Engineer: The target is PoNi C-terminal domain-containing protein, from Prevotella.
Target sequence: MDSLSYFLHGFEKENPIYNDILNRVSLAVLLNIPDNNIKQLITYVQQMDEQAKPADWTPDLLLWFMLNSRMGEDKIQTHANKLAFPKLYKGLFKLTQLSDAQAAKKALIDYIGKWYNLNKDAPWYNNHLKTSCYRGYWAWEVAAVAKILQIDDSDLKDNPYYPYDMVHWEEDDTTNDE
Starting binder, a 70-residue minibinder: MSFFELIRFLLKILFGDAAEEILRTFKKAAKEKDLKKGIKILEKIFDEKKIPTKDRKMILALLKTYYKQQ

Backbone model:
Amino acid sequence: MDSLSYFLHGFEKENPIYNDILNRVSLAVLLNIPDNNIKQLITYVQQMDEQAKPADWTPDLLLWFMLNSRMGEDKIQTHANKLAFPKLYKGLFKLTQLSDAQAAKKALIDYIGKWYNLNKDAPWYNNHLKTSCYRGYWAWEVAAVAKILQIDDSDLKDNPYYPYDMVHWEEDDTTNDE
Amino acid sequence: MSFFELIRFLLKILFGDAAEEILRTFKKAAKEKDLKKGIKILEKIFDEKKIPTKDRKMILALLKTYYKQQ
């Protein structure tokens, strides 16, 4: 059993919240984990969908957009037809449906600019997460979408919530040392 | 799970016994506010543990991302 399989299944007995799963899926995309491990993560999310575990879990459009991005022609048909937290993620999911590159770039910049405020008002903002808990957090899901869609994110290099280095870590260092 | 705990978990899976030394370097770089020194220390660890080039890039990106959060 490879080491990434443990990563993807190591919290199976915990009651993960949506944000934890979204962060794990987003990081898996950003780190370009191997296809075999993506398939194991897909199996894990399929089991959550099927078992409705944790409580109130439903198949999610944003999660499946990310997971299916690694499947090429073998995209998995799911029962996902809504977002678990539409107030927070509707803008990000709508971005994935844009065909024009400049529209996608503009939507990305607009969404990340609103990201912090959206997280303070999200309906999943529960008893375990306080407003002060969001300071210093990275928008892993925004960065993952940008990577999947290959959006020009050069204007976001210095954005305090956008983990630019995680999107571009595989690139050769061909830029100047400015 | 906090970002540091996610990093720790990932690094333990990928790099085993090297993970704690890498994590100590992350914390030291952030505490001393000296990213360049942290990178130099990591490069020595990479050579000693024979970390593949792709994984070095990944770990450096993780360090930079962690450092900016601190």
């Amino acid at each position: 059993m490879d080491s990434l399989s443990y990563f993807l299944h190591g919290f199976e007995k915990e009651n993960p919240i949506y944000n934890d799963i979204l962060n794990r899926v987003s990081l898996a995309v950003l780190l370009n984990i191997p296809d075999n491990n993506i398939k194991q993560l897909i199996t894990y999310v399929q089991q959550m969908d099927e078992q409705a575990k944790p409580a109130d879990w439903t198949p999610d459009l944003l999660l499946w957009f990310m997971l299916n991005s690694r499947m090429g022609e073998d995209k998995i048909q799911t029962h996902a037809n809504k977002l678990a937290f539409p107030k927070l993620y509707k803008g990000l999911f709508k971005l994935t449906q844009l065909s024009d590159a400049q529209a996608a770039k503009k939507a990305l910049i607009d969404y990340i600019g609103k990201w912090y405020n959206l997280n303070k008002d999200a309906p999943w903002y529960n008893n375990h997460l306080k407003t002060s808990c969001y300071r210093g957090y990275w928008a892993w899901e925004v960065a993952a979408v940008a990577k999947i869609l290959q959006i020009d994110d050069s204007d976001l290099k210095d954005n305090p919530y956008y983990p630019y280095d995680m999107v571009h870590w595989e690139e050769d260092d061909t830029t100047n040392d400015e | 799970m906090s970002f540091f705990e996610l990093i720790r978990f990932l690094l333990k899976i990928l790099f085993g016994d090297a993970a704690e030394e890498i994590l100590r370097t992350f914390k030291k770089a952030a505490k001393e506010k000296d990213l360049k020194k942290g990178i130099k220390i990591l490069e020595k660890i990479f050579d000693e543990k024979k970390i593949p080039t792709k994984d070095r890039k990944m770990i450096l990106a993780l360090l930079k991302t962690y450092y900016k959060q601190q």

Analyst: All structures and binding effects discussed here are computed estimates, and only experiments could confirm them.

Engineer: The first candidate carries Leu14→Ile/Thr65→Asp. Do these replacements hurt or help the binder's predicted binding to the target?

Analyst: Leu14, in helix 1, has no steady target contact. Thr65, in helix 4, lies against the target's Trp138, Trp140 and Met166, and its backbone hydrogen-bonds to Trp138. The pair is predicted to hurt, and badly. The model no longer places the binder with confidence, so there are no new contacts to read. One plausible reason is that Asp65 brings a negative charge to a largely nonpolar patch with the target's acidic Asp165 close by. The starting design remains the running best.

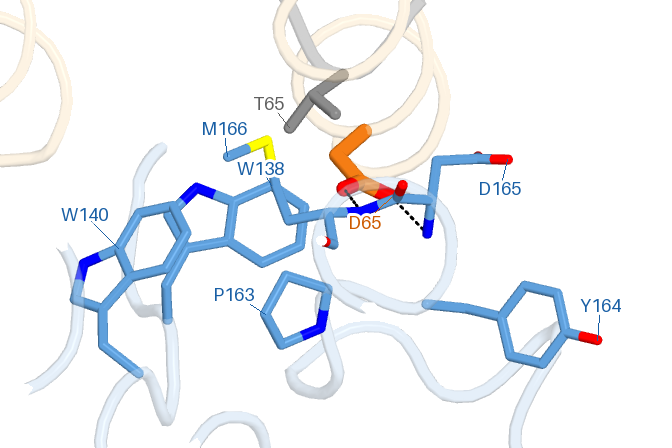
Close-up of Thr65→Asp near the target's Trp138, Trp140, Asp165 and Met166, with the old side chain gray, the new one orange and the target's residues blue. Only one of the repeated predictions is pictured each time, with dashes for its possible hydrogen bonds; the text goes by what most predictions agree on, which may be fewer bonds.

Engineer: Next, Met1→Gln/Leu62→Tyr. Is this candidate predicted to be a stronger binder than the running best?

Analyst: Met1, in the leading loop, touches the target's Phe11, and its backbone hydrogen-bonds to Asp20. Leu62, in helix 4, rests on the target's Met166. The answer is no: it is predicted to be much weaker. Again the binder has no reliable placement. Tyr62 may be too large and too polar for a spot beside a methionine, but the two replacements can't be separated here. Neither is kept.

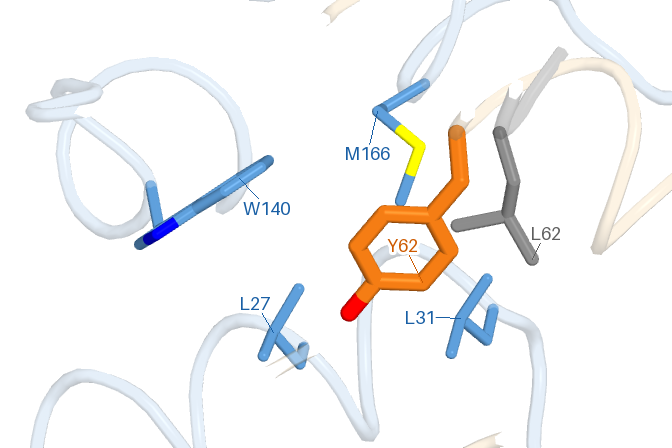
Close-up of Leu62→Tyr, with the target's Leu27, Leu31, Trp140 and Met166.

Engineer: Now Leu62→Phe alone, at that same contact with the target's Met166. Does the binder attach better than before, by prediction?

Analyst: No, it is expected to attach less well, though the loss is smaller than the previous one. Phe62 keeps Met166 and adds the target's Leu31, while the binder's Lys68 gains a hydrogen bond to the backbone of the target's Lys157. More contacts, then, but a poorer prediction. The ring's bulk may fit less comfortably than leucine; the contacts alone don't show why. Leu62 stays.

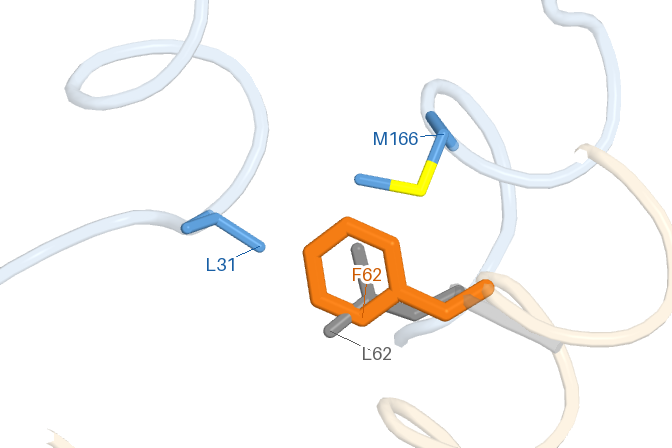
Close-up of Leu62→Phe, with the target's Leu31 and Met166.

Engineer: Lys64→Asn is next. Lys64 sits in helix 4 beside the target's Asp165. Does the replacement confer improved recognition in the predictions?

Analyst: No; predicted recognition is essentially unaffected. Asn64 only grazes Asp165. Elsewhere, the binder's Lys54 picks up the target's Glu170 and its Ile13 loses Leu4. Lysine's positive charge looks suited to Asp165, yet losing it costs little, perhaps because Lys68 also pairs with that aspartate. The replacement isn't carried forward.

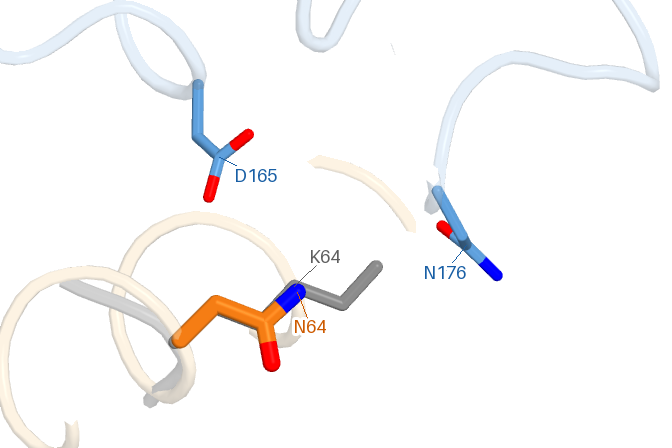
Close-up of Lys64→Asn, with the target's Asp165 and Asn176.

Engineer: Take Met1→Ile/Lys57→His. Met1 still has Phe11 and the backbone bond to Asp20, and Lys57, in helix 4, lies along the target's Trp169. Hurt or help?

Analyst: Neither, by prediction. Ile1 keeps the backbone bond but gives up Phe11, and His57 moves from Trp169 to the target's Asp172. The likely inference is that neither original side-chain contact is critical, although two opposing effects could also cancel. The starting design still stands.

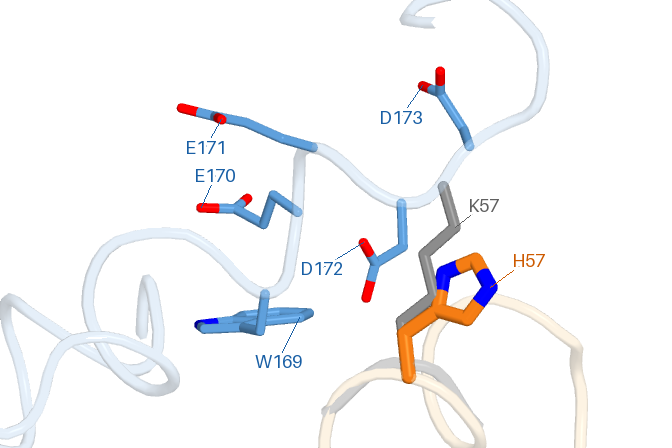
Close-up of Lys57→His, with the target's Trp169, Glu170 and Asp172.

Engineer: Then Met1→Glu/Ala61→Val. Ala61 is in helix 4, touching the target's Asp165 and Trp169. Is this candidate a stronger binder than the running best, as predicted?

Analyst: Yes, it is predicted to be stronger. Glu1 has no steady target contact. Val61 keeps Asp165 and Trp169 and adds Met166. Helix 1 also resettles: Phe9 gains the target's Arg24, Ile13 gains Asn37 and Leu14 gains Pro34, while contacts with Tyr6, Leu4 and Phe7 are lost. Valine's extra nonpolar surface is a reasonable explanation, but the pair arrived together, so the credit stays shared. Both replacements are carried forward.

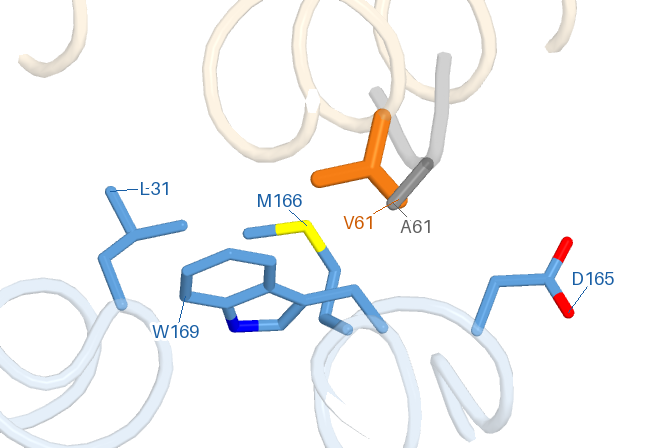
Close-up of Ala61→Val, with the target's Asp165, Met166 and Trp169.

Engineer: On that new running best, Met58→Trp. Met58 is in helix 4, between the target's Leu31 and Trp169. Does the binder now attach better, by prediction?

Analyst: Yes, it is expected to attach better. Trp58 touches the same two residues. Around it, the binder's Leu6 reaches Trp140, Leu10 meets Leu31, and the backbone of Ile13 hydrogen-bonds to Asn37; Leu62 lets go of Leu31 and Thr65 of Met166. The likely gain is a broad aromatic surface facing a tryptophan and a leucine. This was a single replacement, so the predicted improvement belongs to it. Trp58 joins Glu1 and Val61 in the running best.

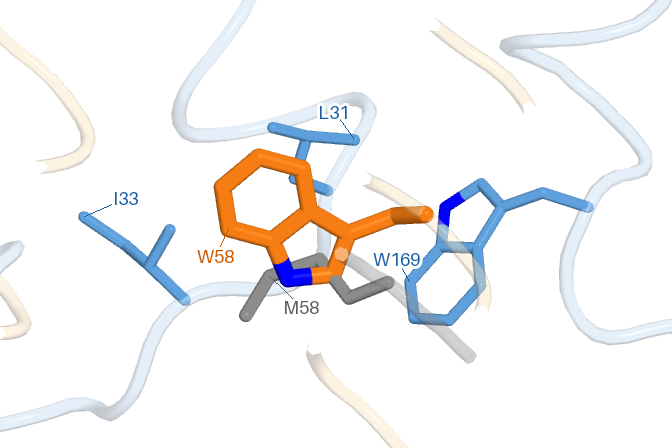
Close-up of Met58→Trp, with the target's Leu31, Ile33 and Trp169.

Engineer: Phe9→Trp/Lys37→Ser follows. Phe9, in helix 1, touches the target's Arg24 and Leu41; Lys37, in helix 3, has no steady target contact. Is predicted recognition improved?

Analyst: No; it is predicted to stay about the same. Trp9 holds both Arg24 and Leu41, and Ser37 remains away from the target. Lys64 gains Asp165, while Leu6 loses Arg24 and Trp140. One large aromatic ring seems able to stand in for another here. The running best is unchanged.

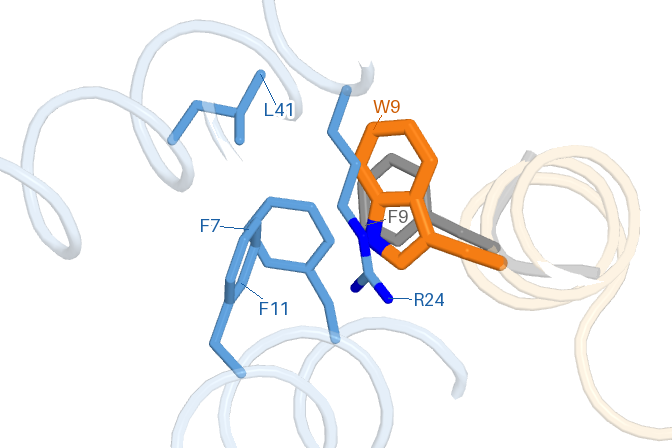
Close-up of Phe9→Trp, with the target's Phe7, Phe11, Arg24 and Leu41.

Engineer: What about Lys54→Arg/Trp58→Met? Lys54, in helix 4, touches Trp169, and its side chain hydrogen-bonds to the backbone of the target's Asn32. Trp58 covers Leu31 and Trp169. Does the pair hurt or help predicted binding?

Analyst: It hurts, by prediction. Arg54 keeps its contacts and even adds a salt bridge with the target's Glu170. Met58 touches the same residues as Trp58, but Leu6 loses Trp140, Phe9 loses Leu41, and Ile13 loses its backbone bond to Asn37. The loss of tryptophan's larger aromatic surface is a likely cause, in line with the earlier gain, though this pair alone doesn't prove it. Lys54 and Trp58 stay.

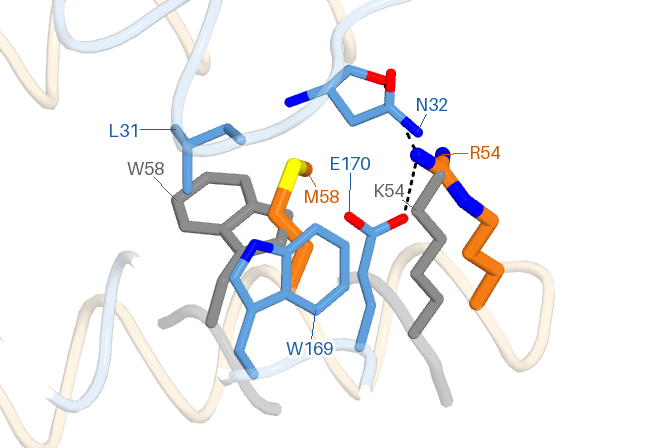
Close-up of Lys54→Arg and Trp58→Met, with the target's Leu31, Asn32, Trp169 and Glu170.

Engineer: Phe9→Trp/Lys54→Arg, then, with Phe9 on Arg24 and Leu41, and Lys54 on Trp169 and the Asn32 backbone. Is it predicted to be stronger than the running best?

Analyst: No, it is predicted to be equivalent. Trp9 keeps both its partners. Arg54 keeps Trp169 and hydrogen-bonds to the backbones of both Leu31 and Asn32. Against that, Leu6 loses Trp140 and Leu14 loses Ile33. Each replacement preserves the character of its side chain, aromatic or positively charged, which may be why little changes. Neither is adopted.

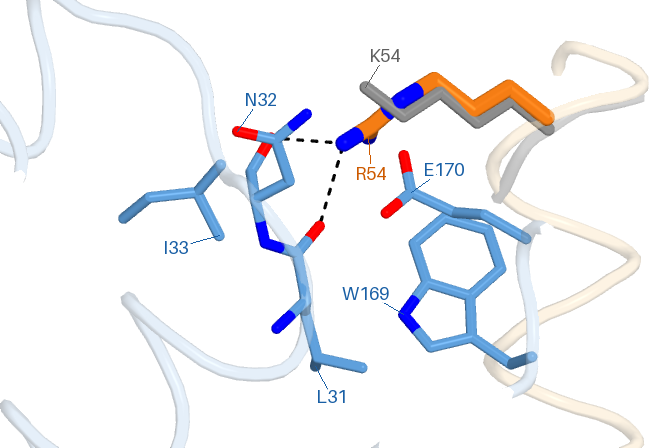
Close-up of Lys54→Arg, with the target's Leu31, Asn32, Trp169 and Glu170.

Engineer: Phe9→Leu, by itself, at the same Arg24 and Leu41 contacts. Does the binder attach to the target better, by prediction?

Analyst: No, it is expected to attach far less well. Leu9 still meets Arg24 but loses Leu41. The backbone bond from Ile13 to Asn37 goes too, as does Gln69's contact with the target's Gly136. Leucine is nonpolar but smaller and has no ring, so the likely lesson is that greasiness alone isn't enough here. Phe9 stays.

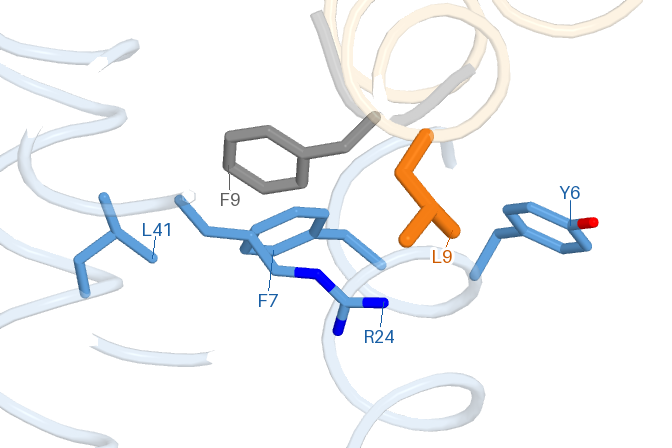
Close-up of Phe9→Leu, with the target's Tyr6, Phe7, Arg24 and Leu41.

Engineer: Now Lys54→Arg/Leu62→Ile. Lys54 has its usual hold on Trp169 and Asn32, and Leu62 sits on Met166. Does this improve predicted recognition?

Analyst: No, predicted recognition worsens greatly. The whole binder shifts on the target. Arg54 has no steady contact, and Ile62 merely brushes Leu31. Leu6 loses Trp140, Lys57 its side-chain hydrogen bond to the backbone of Trp169, and Gln69 its contact with Trp138. Since Lys54→Arg was tolerated beside Phe9→Trp, suspicion falls on isoleucine's different shape, but the pair leaves that open. The running best holds.

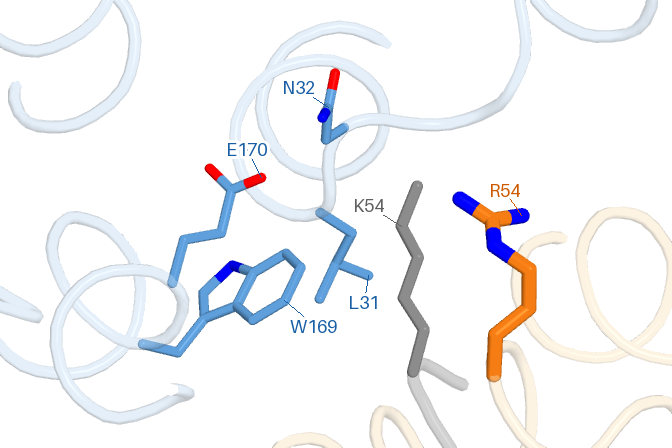
Close-up of Lys54→Arg, with the target's Leu31, Asn32, Trp169 and Glu170.

Engineer: Consider Phe9→Lys/Leu62→Phe. Phe9 is on Arg24 and Leu41, and Leu62 on Met166. Hurt or help?

Analyst: It hurts severely, by prediction, and the binder shifts again. Lys9 forms a salt bridge with the target's Glu14 but sits near the positively charged Arg24. Phe62 touches Leu27, Leu31 and Met166. Leu6, Ile13 and Leu14 each lose a contact. Like charges at position 9 probably contribute, while Phe62 was already unfavorable by itself in the starting design. Neither is kept.

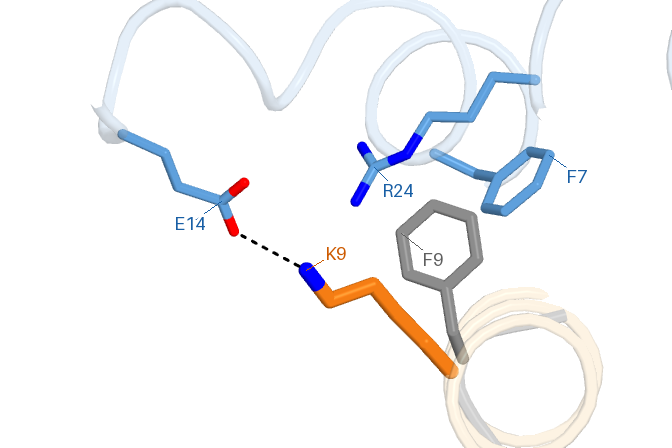
Close-up of Phe9→Lys, with the target's Phe7, Glu14 and Arg24 and the old binder laid onto the new pose.

Engineer: Phe3→Pro is next. Phe3, in helix 1, lies against the target's Trp138 and Trp140. Is the candidate predicted to be a stronger binder?

Analyst: No, it is predicted to be weaker. Pro3 has no steady target contact. Lys57 now hydrogen-bonds to the backbone of Glu170, and Thr65 regains Met166, but these don't make up the difference. Losing an aromatic ring that faced two tryptophans is the likely reason. Phe3 stays.

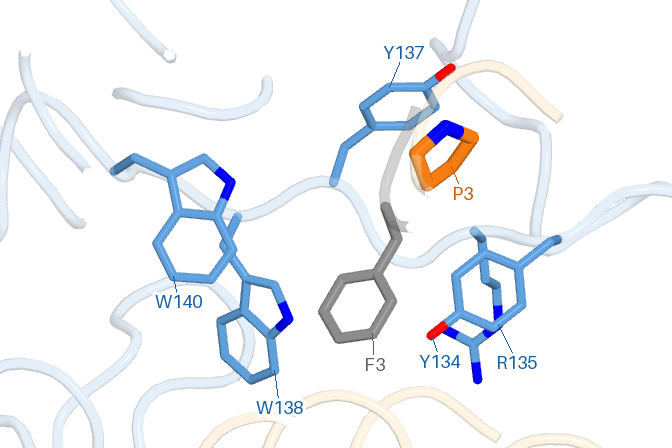
Close-up of Phe3→Pro, with the target's Tyr137, Trp138 and Trp140.

Engineer: Then Glu1→Asp/Gln70→Leu, at the two ends. Glu1 has no steady target contact, and Gln70 barely reaches the target's Arg135. Does the binder attach better, by prediction?

Analyst: No, it is expected to attach less well. Asp1 now touches Arg135, and Leu70 just grazes Tyr134. Lys57 gains the Glu170 backbone, but Ile13 loses its backbone bond to Asn37 and Leu14 loses Ile33. An acid beside an arginine should be favorable, so the local contacts don't explain the drop. Both ends revert.

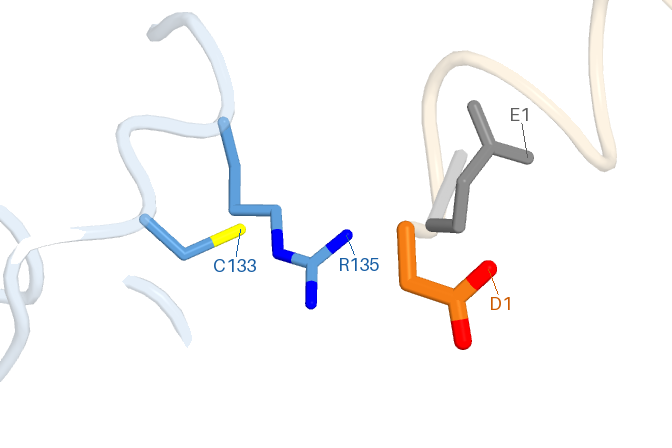
Close-up of Glu1→Asp, with the target's Cys133 and Arg135.

Engineer: Phe9→Trp alone, on Arg24 and Leu41. Does it confer improved recognition in the model?

Analyst: No; predicted recognition is about unchanged. Trp9 touches the same two residues, and only Leu6's contact with Trp140 disappears. With nothing else altered, this supports the inference that position 9 accepts either large aromatic ring. Phe9 remains.

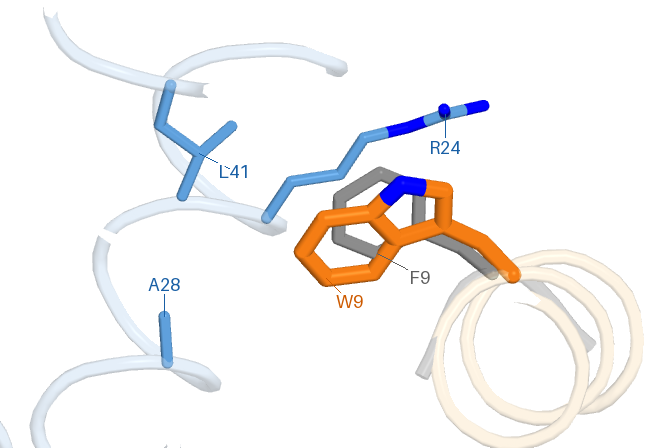
Close-up of Phe9→Trp, with the target's Arg24, Ala28 and Leu41.

Engineer: And Phe9→His/Leu10→Asn? Phe9 touches Arg24 and Leu41, while Leu10, also in helix 1, touches Leu27 and Leu31. Hurt or help?

Analyst: It hurts, by prediction. His9 hydrogen-bonds to Arg24 but loses Leu41. Asn10 still touches both leucines, though a polar side chain is probably a poor match for them. How much each replacement contributes is unresolved. Neither is carried forward.

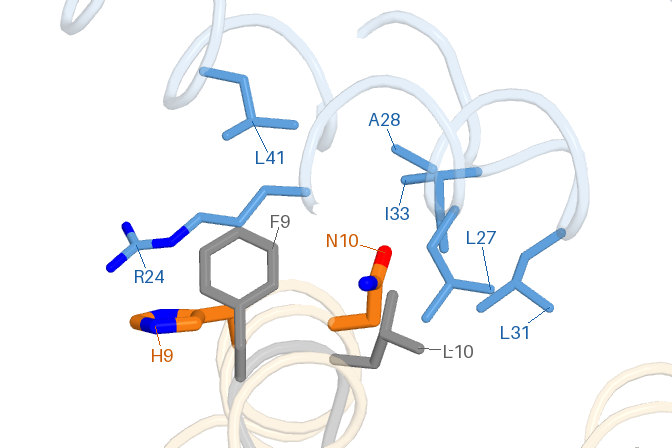
Close-up of Phe9→His and Leu10→Asn, with the target's Arg24, Leu27, Leu31 and Leu41.

Engineer: Which design stands at the end?

Analyst: The one with Met1→Glu, Ala61→Val and Met58→Trp, predicted to bind far better than the starting design.
Final binder: ESFFELIRFLLKILFGDAAEEILRTFKKAAKEKDLKKGIKILEKIFDEKKIPTKDRKWILVLLKTYYKQQ

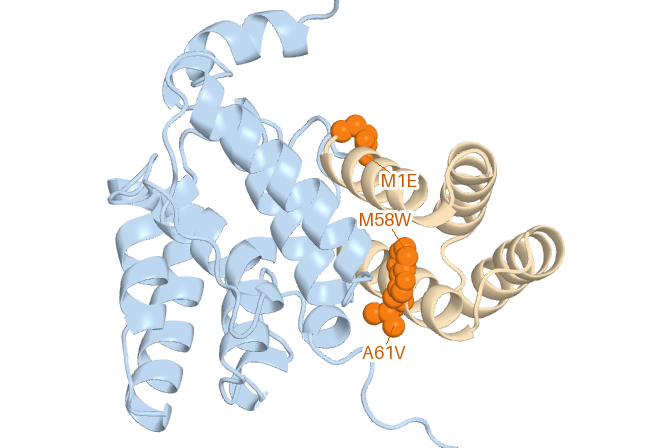
The whole final complex, with the target pale blue, the binder pale orange and the side chains that differ from the start as orange spheres.

Engineer: So what does this target want from a binder?

Analyst: The predictions favor two helices presenting a mostly nonpolar face, with charges at its edge. In helix 1, position 3 wants an aromatic ring for Trp138 and Trp140; proline is disfavored. Position 9 wants a large aromatic, Phe or Trp, over Arg24 and Leu41. Leucine fails there, and lysine and histidine fared badly in pairs. Leu10 suits Leu27 and Leu31, with asparagine doubtful.

In helix 4, Trp58 is the clearest gain, covering Leu31 and Trp169. Val61 is favored beside Asp165, Met166 and Trp169, though its benefit was never separated from Glu1's. Position 62 is best left as leucine: phenylalanine loses on its own, and tyrosine and isoleucine lost in pairs. At 65, keep threonine and avoid aspartate, a caution that also rests on a pair.

Position 54 wants a positive charge near Asn32, Trp169 and Glu170. Lysine serves, and arginine can match it but brings no predicted gain. Lys68 pairs with Asp165 and was never varied, while Lys64 appears dispensable. Above all, the predictions warn against counting contacts: several candidates gained some and still came out worse.